# Residue replacements in a minibinder against a bacterial PilZ domain-containing protein

Target, a bacterial PilZ domain-containing protein: MSKKHTFTAMIQDVSAGGAFVEIPFDVEKAFGEKRPKVKATFEGVPYRGILSRMGTENHILIVLKNIREQIGKSAGDTIKVTVELDTEPRILELPKELIKELKKDKIAKTFFDTLSYSHQREYVLWINEAKKEETRLKTCYENN

Starting minibinder, 72 residues: SEEARRRFGERAERYFKDLAAGRITLDQFAAFARENRGAMRAQALDFKSLIDKYGMDERLRDEVLEILEDLQ

Folding the sequences together gives this model.
């Protein structure tokens, strides 16, 4: 069972407007992995991410804009951070229509489950786009 | 050159945008990144900002960051 690590860190920006914090301890020693997936909090706000090195000595963790907005902090500010190993699967959210069809067809379900994440995601996004097209057509039809 | 970096940056950004929108797959994105390893490595931290900009879900962010770090 992984240990929760608590520390403070300054939010740093990149030239293109993104932000991150540096991890002030040896991540590989603490977690036993080069790129551990983590559950984190920034000032108590949860975030699920990955610790990585990107040409830096220390691992970093992205601080998304919507999180920076939620906590009212920006580059140059110091924030309280917690991290721990994330053992929960990162799940592709399936449309309810797809779930229903896969329940009805065991062969299709088995096939879908053998697909890579990218191929499963491709089907999901295609279905979602088809739903948007259907909505556009209904809206246009109703306005005539 | 600085112009070449800027043009590559614009091309790379289109791939991030298209990936987030589902217009290309992770395999296609990874192939682009590998074919342009040097330029991708040179600007890797800047490209992390594009993950934020295009609102990728948790799983997609993880996959992209793994691809970018594997280029190191």
């Amino acid at each position: 069972m992984s240990k929760k690590h608590t520390f403070t860190a300054m939010i740093q920006d990149v030239s293109a407007g993104g932000a991150f914090v540096e991890i002030p301890f040896d991540v590989e020693k603490a977690f036993g992995e080069k790129r551990p997936k983590v559950k984190a909090t920034f000032e108590g706000v949860p975030y699920r991410g990955i610790l990585s090195r990107m040409g830096t000595e220390n691992h970093i963790l992205i601080v998304l804009k919507n999180i920076r907005e939620q906590i009212g902090k920006s580059a140059g500010d110091t924030i309280k951070v917690t991290v721990e190993l994330d053992t929960e699967p990162r799940i592709l959210e399936l449309p309810k229509e797809l779930i229903k069809e896969l329940k009805k067809d065991k062969i299709a379900k088995t096939f879908f489950d053998t697909l890579s994440y990218s191929h499963q995601r491709e089907y999901v996004l295609w279905i979602n786009e088809a739903k948007k097209e259907e909505t556009r057509l209904k809206t246009c039809y109703e306005n005539n | 050159s600085e112009e070449a970096r800027r043009r590559f940056g614009e091309r790379a950004e289109r791939y991030f945008k298209d990936l987030a929108a589902g217009r290309i797959t992770l395999d296609q994105f990874a192939a682009f990144a590998r074919e342009n390893r040097g330029a991708m490595r040179a600007q890797a931290l800047d490209f992390k900002s594009l993950i934020d900009k295009y609102g990728m879900d948790e799983r997609l962010r993880d996959e992209v960051l793994e691809i970018l770090e594997d280029l190191q």

The target site combined hydrophobic strand and loop residues (V14, F20, I50, M54, I62, L64), several basic side chains (R35, K37, R48, R68, R90) and a helix bearing Y117, S118 and R121. The binder met it mainly through helices 2 and 3.

All structures and effects reported here were computed predictions, plausible but not verified by measurement. Each trial was compared with the parent sequence, meaning the best design up to that point.

## 1. R59G

R59, in binder helix 3, lay against target R90 and Y117 and hydrogen-bonded to the R90 backbone. After R59G, the binder was predicted to hold the target more tightly than the parent sequence did. Glycine made only marginal contact, while binder E63 gained hydrogen bonds to target S118. Removing a positive charge beside R90 may have relieved repulsion. R59G was carried forward.

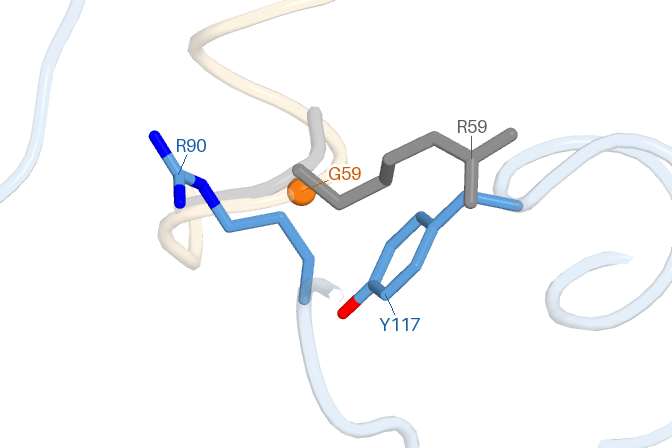
R59G, with the old side chain in gray, the new residue in orange, and target R90 and Y117 in blue. Dashes in these pictures mark polar contacts in a single prediction; the description keeps to bonds found in a majority of the models.

## 2. D52E+E63N+E69Y

Binder D52 formed a salt bridge with target R68, E63 hydrogen-bonded to target S118, and E69 to the backbone of target R53 and M54. Introduced together, the replacements were a large setback for predicted binding. No reliable binding arrangement emerged, so the loss could not be traced to any one of them.

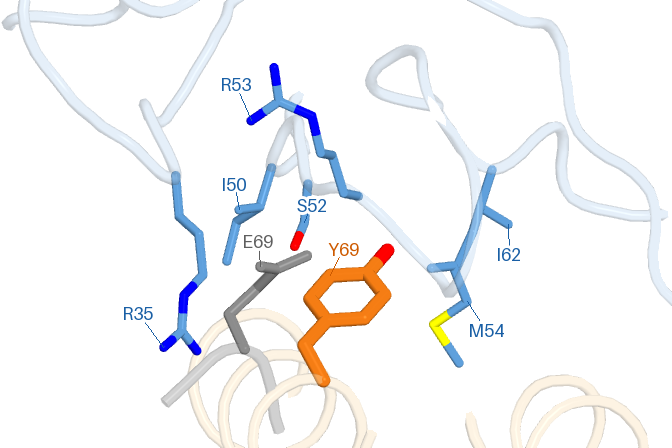
E69Y with target R35, S52, R53 and M54.

## 3. D52I

Besides pairing with target R68, D52 in binder helix 2 touched target L64 and hydrogen-bonded to the K65 backbone. The model indicated that D52I would severely compromise binding. Isoleucine rested against target I62 and L64, but this hydrophobic contact apparently could not make up for the lost salt bridge and hydrogen bond.

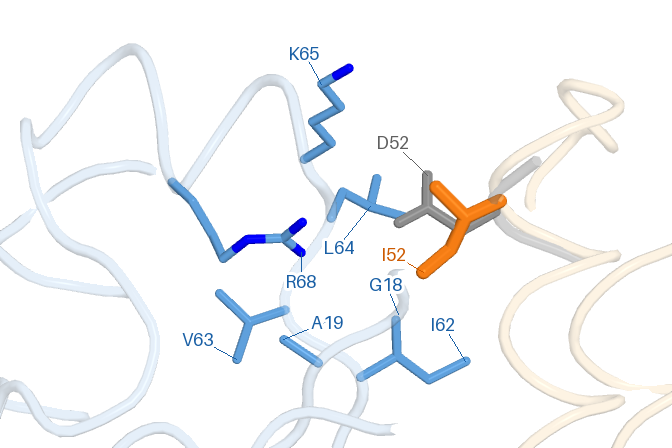
D52I with target I62, L64, K65 and R68.

## 4. L45N+S49K+D57Y

Binder L45 contacted target F20 and T56, S49 touched target A16, and the loop residue D57 engaged target Y117 and R121. When this combination was tried, modelled binding dropped sharply. The binder could not be placed with confidence. Lost hydrophobic contact, crowding or a more positive charge could each have contributed.

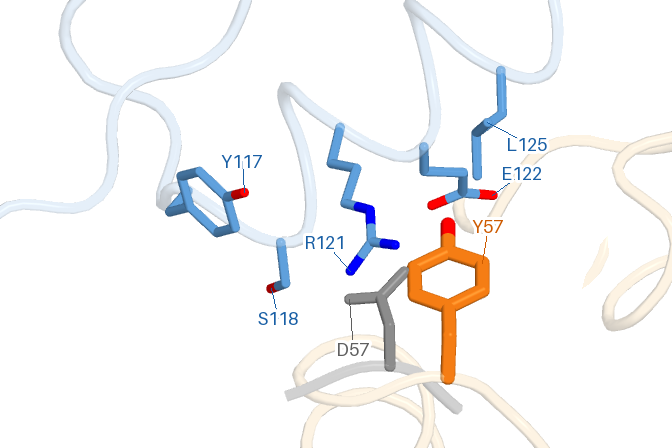
D57Y with target Y117, S118 and R121.

## 5. E69I

E69, late in binder helix 3, lay against target R35 and S52 and hydrogen-bonded to the neighbouring target backbone. Bearing E69I, the binder was predicted to bind less strongly. Isoleucine touched target R35, S52 and M54 but made no hydrogen bonds, suggesting that this spot preferred an acidic group to hydrophobic bulk.

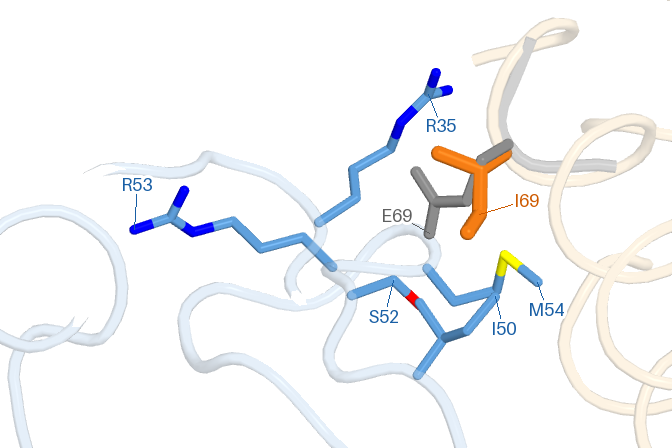
E69I with target R35, S52, R53 and M54.

## 6. L68F

L68, in binder helix 3, rested on target M54. After L68F, the modelled binder held the target about as tightly as the parent sequence did. Phenylalanine met the same methionine and found no new partner, so the larger ring seemed to add nothing. Leucine was retained.

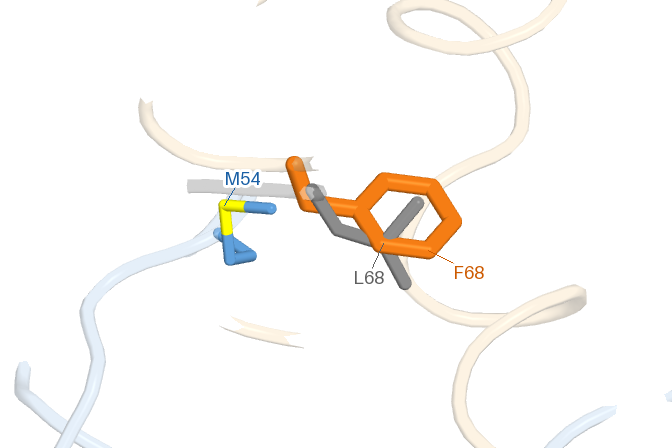
L68F with target M54.

## 7. D57T+R61E+L68M

Binder D57 hydrogen-bonded to target Y117 and paired with R121. Binder R61 hydrogen-bonded to target Y47 and the R48 backbone, and binder L68 touched target M54. Together, the replacements were a setback for computed binding.

The binder shifted on the target. Its T57 hydrogen-bonded to target R121 but left Y117, its E61 touched only target I50, and its M68 had no lasting contact. The lost polar interactions were a likely cause, although no replacement was tested alone.

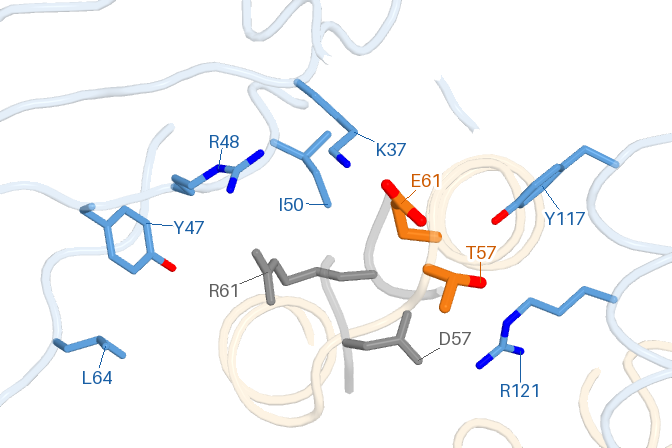
R61E and D57T with target Y47, R48, I50, Y117 and R121.

## 8. D46E+D62E

Binder D46 hydrogen-bonded to target S15 and touched A16, while binder D62 contacted target K37 and I50 and paired with R90. Lengthening both acids was expected to compromise binding. E46 only grazed its former partners, whereas E62 kept its own and added a salt bridge to target K37. The loss at position 46 may have outweighed that gain, but the effects were not separated.

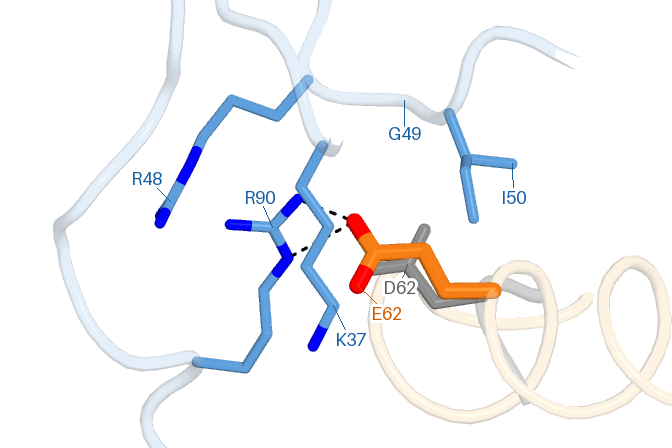
D62E with target K37, I50 and R90.

## 9. L60M+E66R+E69K

In binder helix 3, L60 touched target R121, E66 touched target I50, and E69 lay against target R35 and S52. With these replacements, binding fell steeply in the model, which gave no dependable complex. Turning two acids into bases near target R35 plausibly caused repulsion, though a contribution from L60M could not be excluded.

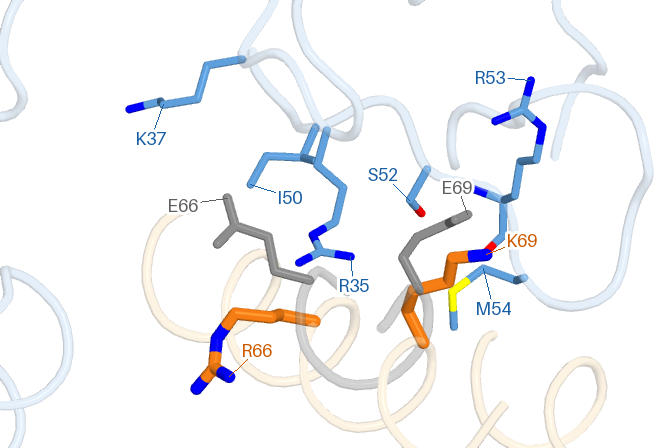
E69K and E66R with target R35, K37 and I50.

## 10. Y54F+D57E+E69D

Y54, in binder helix 2, had no persistent target contact. Binder D57 engaged target Y117 and R121, and binder E69 hydrogen-bonded to the backbone of target R53 and M54. Bearing all three replacements, the binder was predicted to bind more strongly.

F54 still made no regular contact, and E57 kept the interactions of the aspartate. D69 traded the backbone hydrogen bonds for a salt bridge with target R35, and binder D27 gained a hydrogen bond to target H119. Better charge pairing at R35 was one possible explanation, but no single replacement could be credited. All three entered the parent sequence.

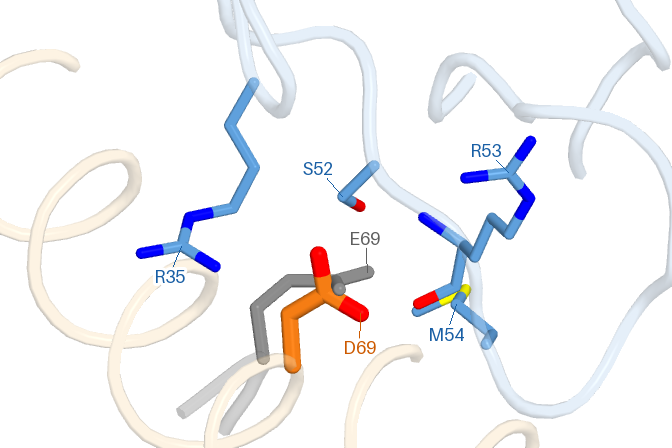
E69D with target R35, S52, R53 and M54.

## 11. D69N+D70N

Binder D69 and D70 both formed salt bridges with target R35. After D69N+D70N, the binder was predicted to hold the target far more loosely than the parent sequence did. N69 hydrogen-bonded to target S52 and N70 to target R35, but the salt bridges were gone. Because asparagine is close to aspartate in size and shape, the result pointed to a need for negative charge at one or both positions.

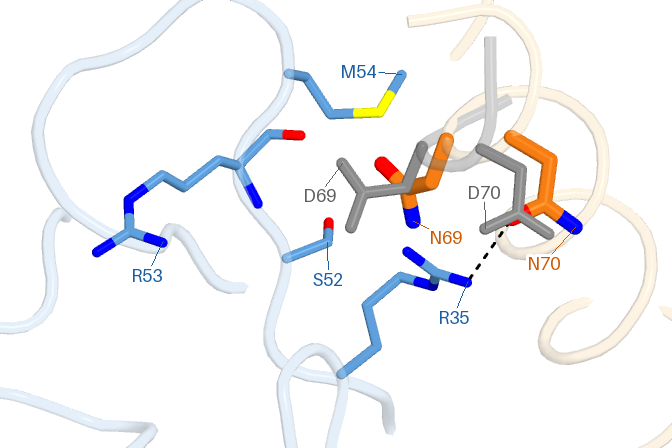
D69N and D70N with target R35 and S52.

## 12. D52I+E63S

Binder D52 engaged target L64, K65 and R68, while binder E63 hydrogen-bonded to target S118 and the Y117 backbone. Introduced into this binder, the pair was a major setback for predicted binding. The modelled complex was too uncertain to assign contacts. D52I had been very damaging alone in trial 3 and may have sufficed here, leaving the effect of E63S unknown.

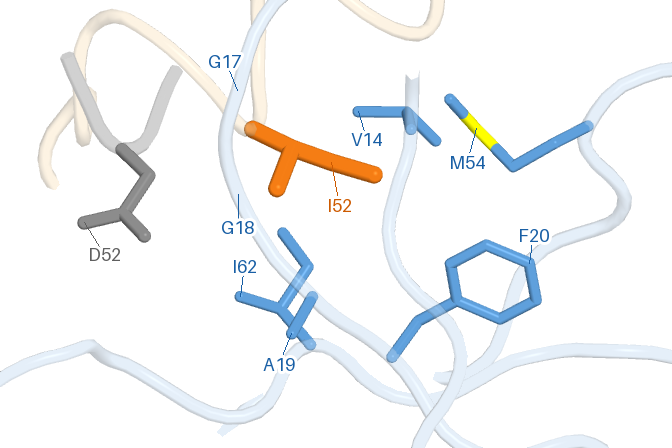
D52I with target G18, A19, F20 and I62.

## 13. D62V

D62, in binder helix 3, touched target I50 and formed a salt bridge with R90. By the model's estimate, D62V would greatly compromise binding. Valine contacted target K37, I50 and R90 but offered the basic residues no countercharge, which probably explained much of the loss. Binder R61 also lost its hold on target Y47.

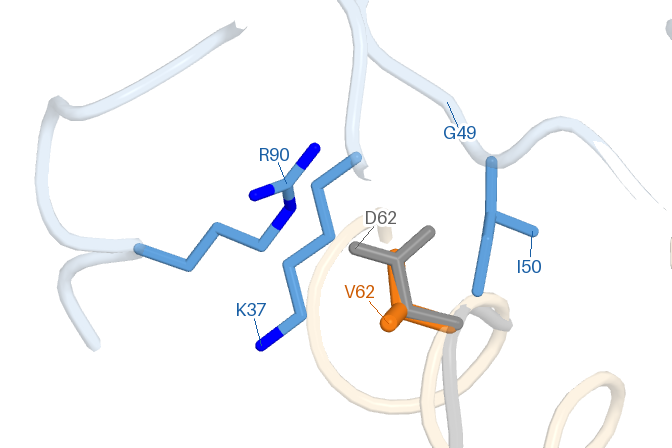
D62V with target K37, I50 and R90.

## 14. L19R

L19, in binder helix 1, hydrogen-bonded through its backbone to target R121. When L19R was tried, computed binding dropped. The new arginine placed a positive charge close to R121, and the backbone hydrogen bonds from binder positions 19 and 20 disappeared. Repulsion between the arginines was the likely reason.

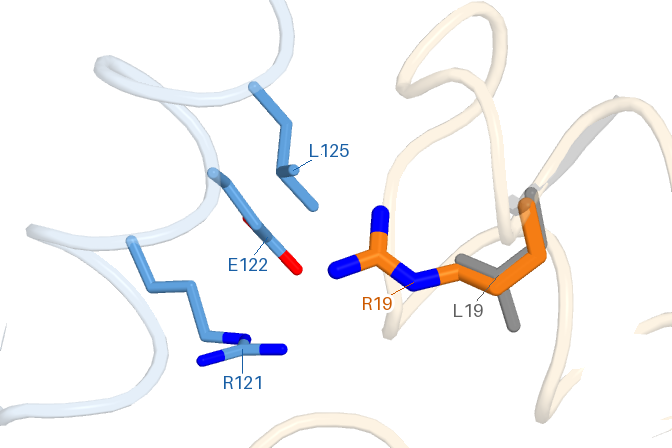
L19R with target R121, E122 and L125.

## 15. D52H

Binder D52 linked the backbone of target K65 with the side chain of target R68. Bearing D52H, the binder was predicted to bind far less strongly. Like isoleucine, histidine settled against target I62 and L64 and made neither polar interaction, and binder R61 lost contact with target Y47. Polarity without a negative charge appeared insufficient here.

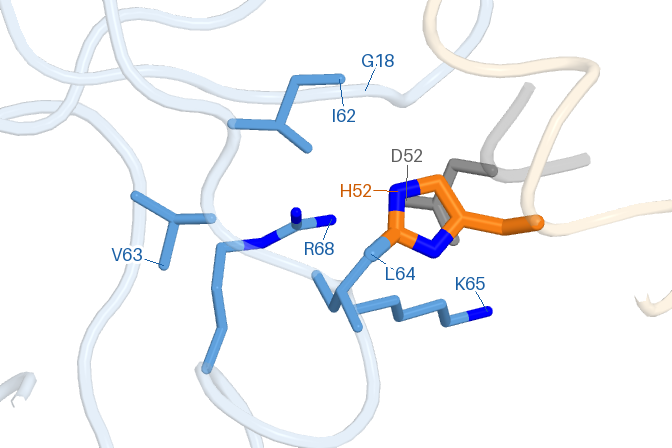
D52H with target I62, L64, K65 and R68.

## 16. E57W+D69Y

Binder E57 hydrogen-bonded to target Y117 and paired with R121, and binder D69 paired with target R35. After E57W+D69Y, the expected hold on the target was much looser than that of the parent sequence. No well-defined complex was obtained. Both replacements exchanged an acid for a bulky aromatic residue, so lost charge pairing, crowding or both may have been responsible.

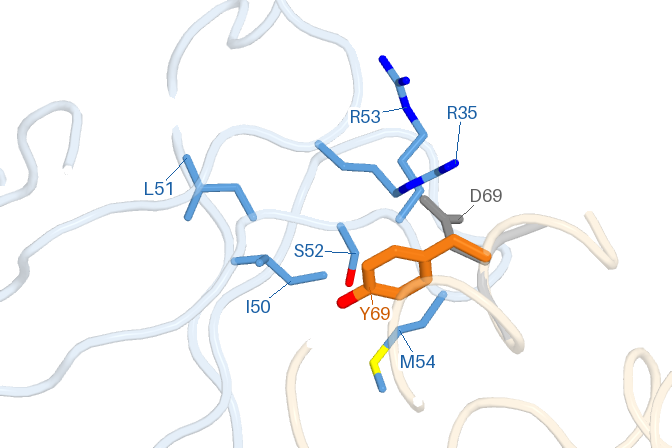
D69Y, overlaid on the pose of the parent sequence, with target R35, S52, R53 and M54.

## 17. K48I+E58L

K48, in binder helix 2, touched target M54, and E58, in binder helix 3, formed a salt bridge with target R48. Introduced together, the replacements were a large improvement for predicted binding.

Binder I48 nestled among target V14, F20 and I62, while binder L45 and I51 gained contacts with V14 and I62, respectively. Binder L58 gave up the salt bridge and lay along target R48 and R90. Fuller burial of the hydrophobic strand surface was a plausible cause, although the two replacements were not tested separately. Both were carried forward.

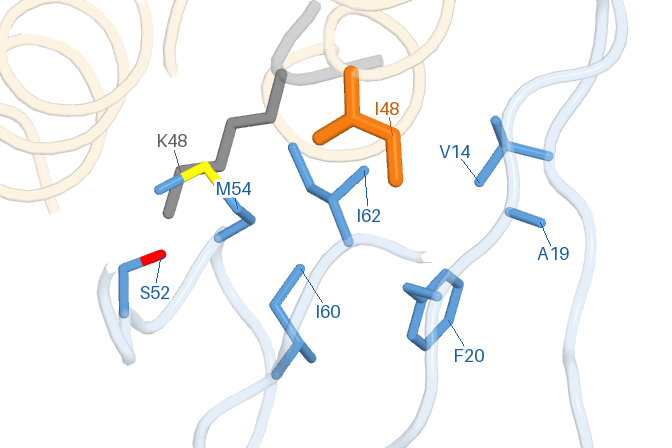
K48I with target V14, F20, M54 and I62.

## 18. D52N+L65E+D70E

Binder D52 paired with target R68, L65 sat against target I50, M54 and I62, and binder D70 paired with target R35. The model indicated that this combination would severely compromise binding, and it left the binder's position unresolved. Neutralizing position 52 and pressing a charge onto a hydrophobic surface were both credible causes, but neither was isolated.

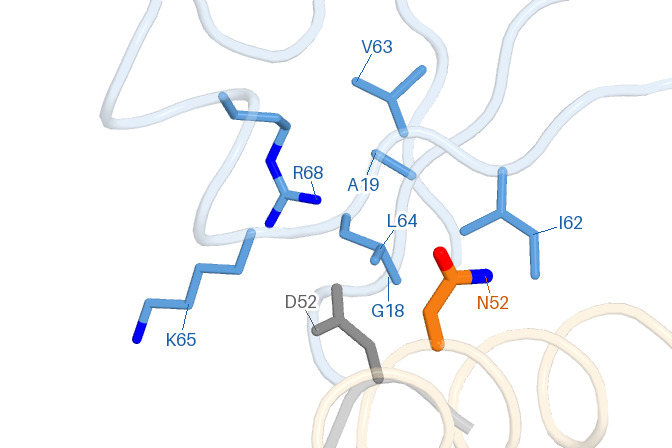
D52N, overlaid on the pose of the parent sequence, with target L64, K65 and R68.

## Final design

The best design came from trial 17. It carried K48I+Y54F+D57E+E58L+R59G+E69D and was predicted to bind far better than the starting minibinder.

Final sequence: SEEARRRFGERAERYFKDLAAGRITLDQFAAFARENRGAMRAQALDFISLIDKFGMELGLRDEVLEILDDLQ

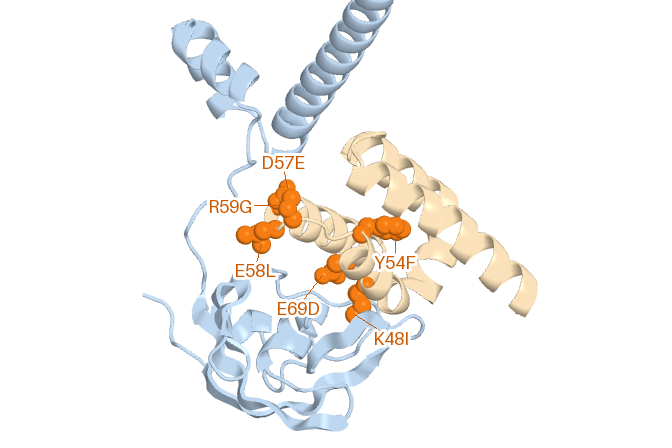
The final complex, with the target in pale blue, the binder in pale orange and the side chains that differ from the start as orange spheres.

## What the target wanted from a binder

The predictions favored a hydrophobic core of contacts flanked by acids. Nonpolar binder residues at 45, 48, 51, 65 and 68 covered target V14, F20, I50, M54 and I62, with leucine and phenylalanine about equally acceptable at 68. Isoleucine at 48 and leucine at 58 were favored as a pair, even at the cost of a salt bridge.

Among the binder's acids, the clearest preferences were for aspartate at 52, facing target K65 and R68, aspartate at 62, facing target R90, and negative charge at 69 and 70 taken together, facing target R35. An acid at 57, beside target Y117, and arginine at 61, beside target Y47, were supported only by combined replacements. Glycine was preferred to arginine at 59.

The predictions argued against removing the charge at binder positions 52, 62 or 69, even where hydrophobic contacts or hydrogen bonds took its place, and against adding positive charge near target R121 or R35. Combinations that put aromatic residues at binder positions 57 or 69, or polar residues at 45 or 65, were also strongly disfavored.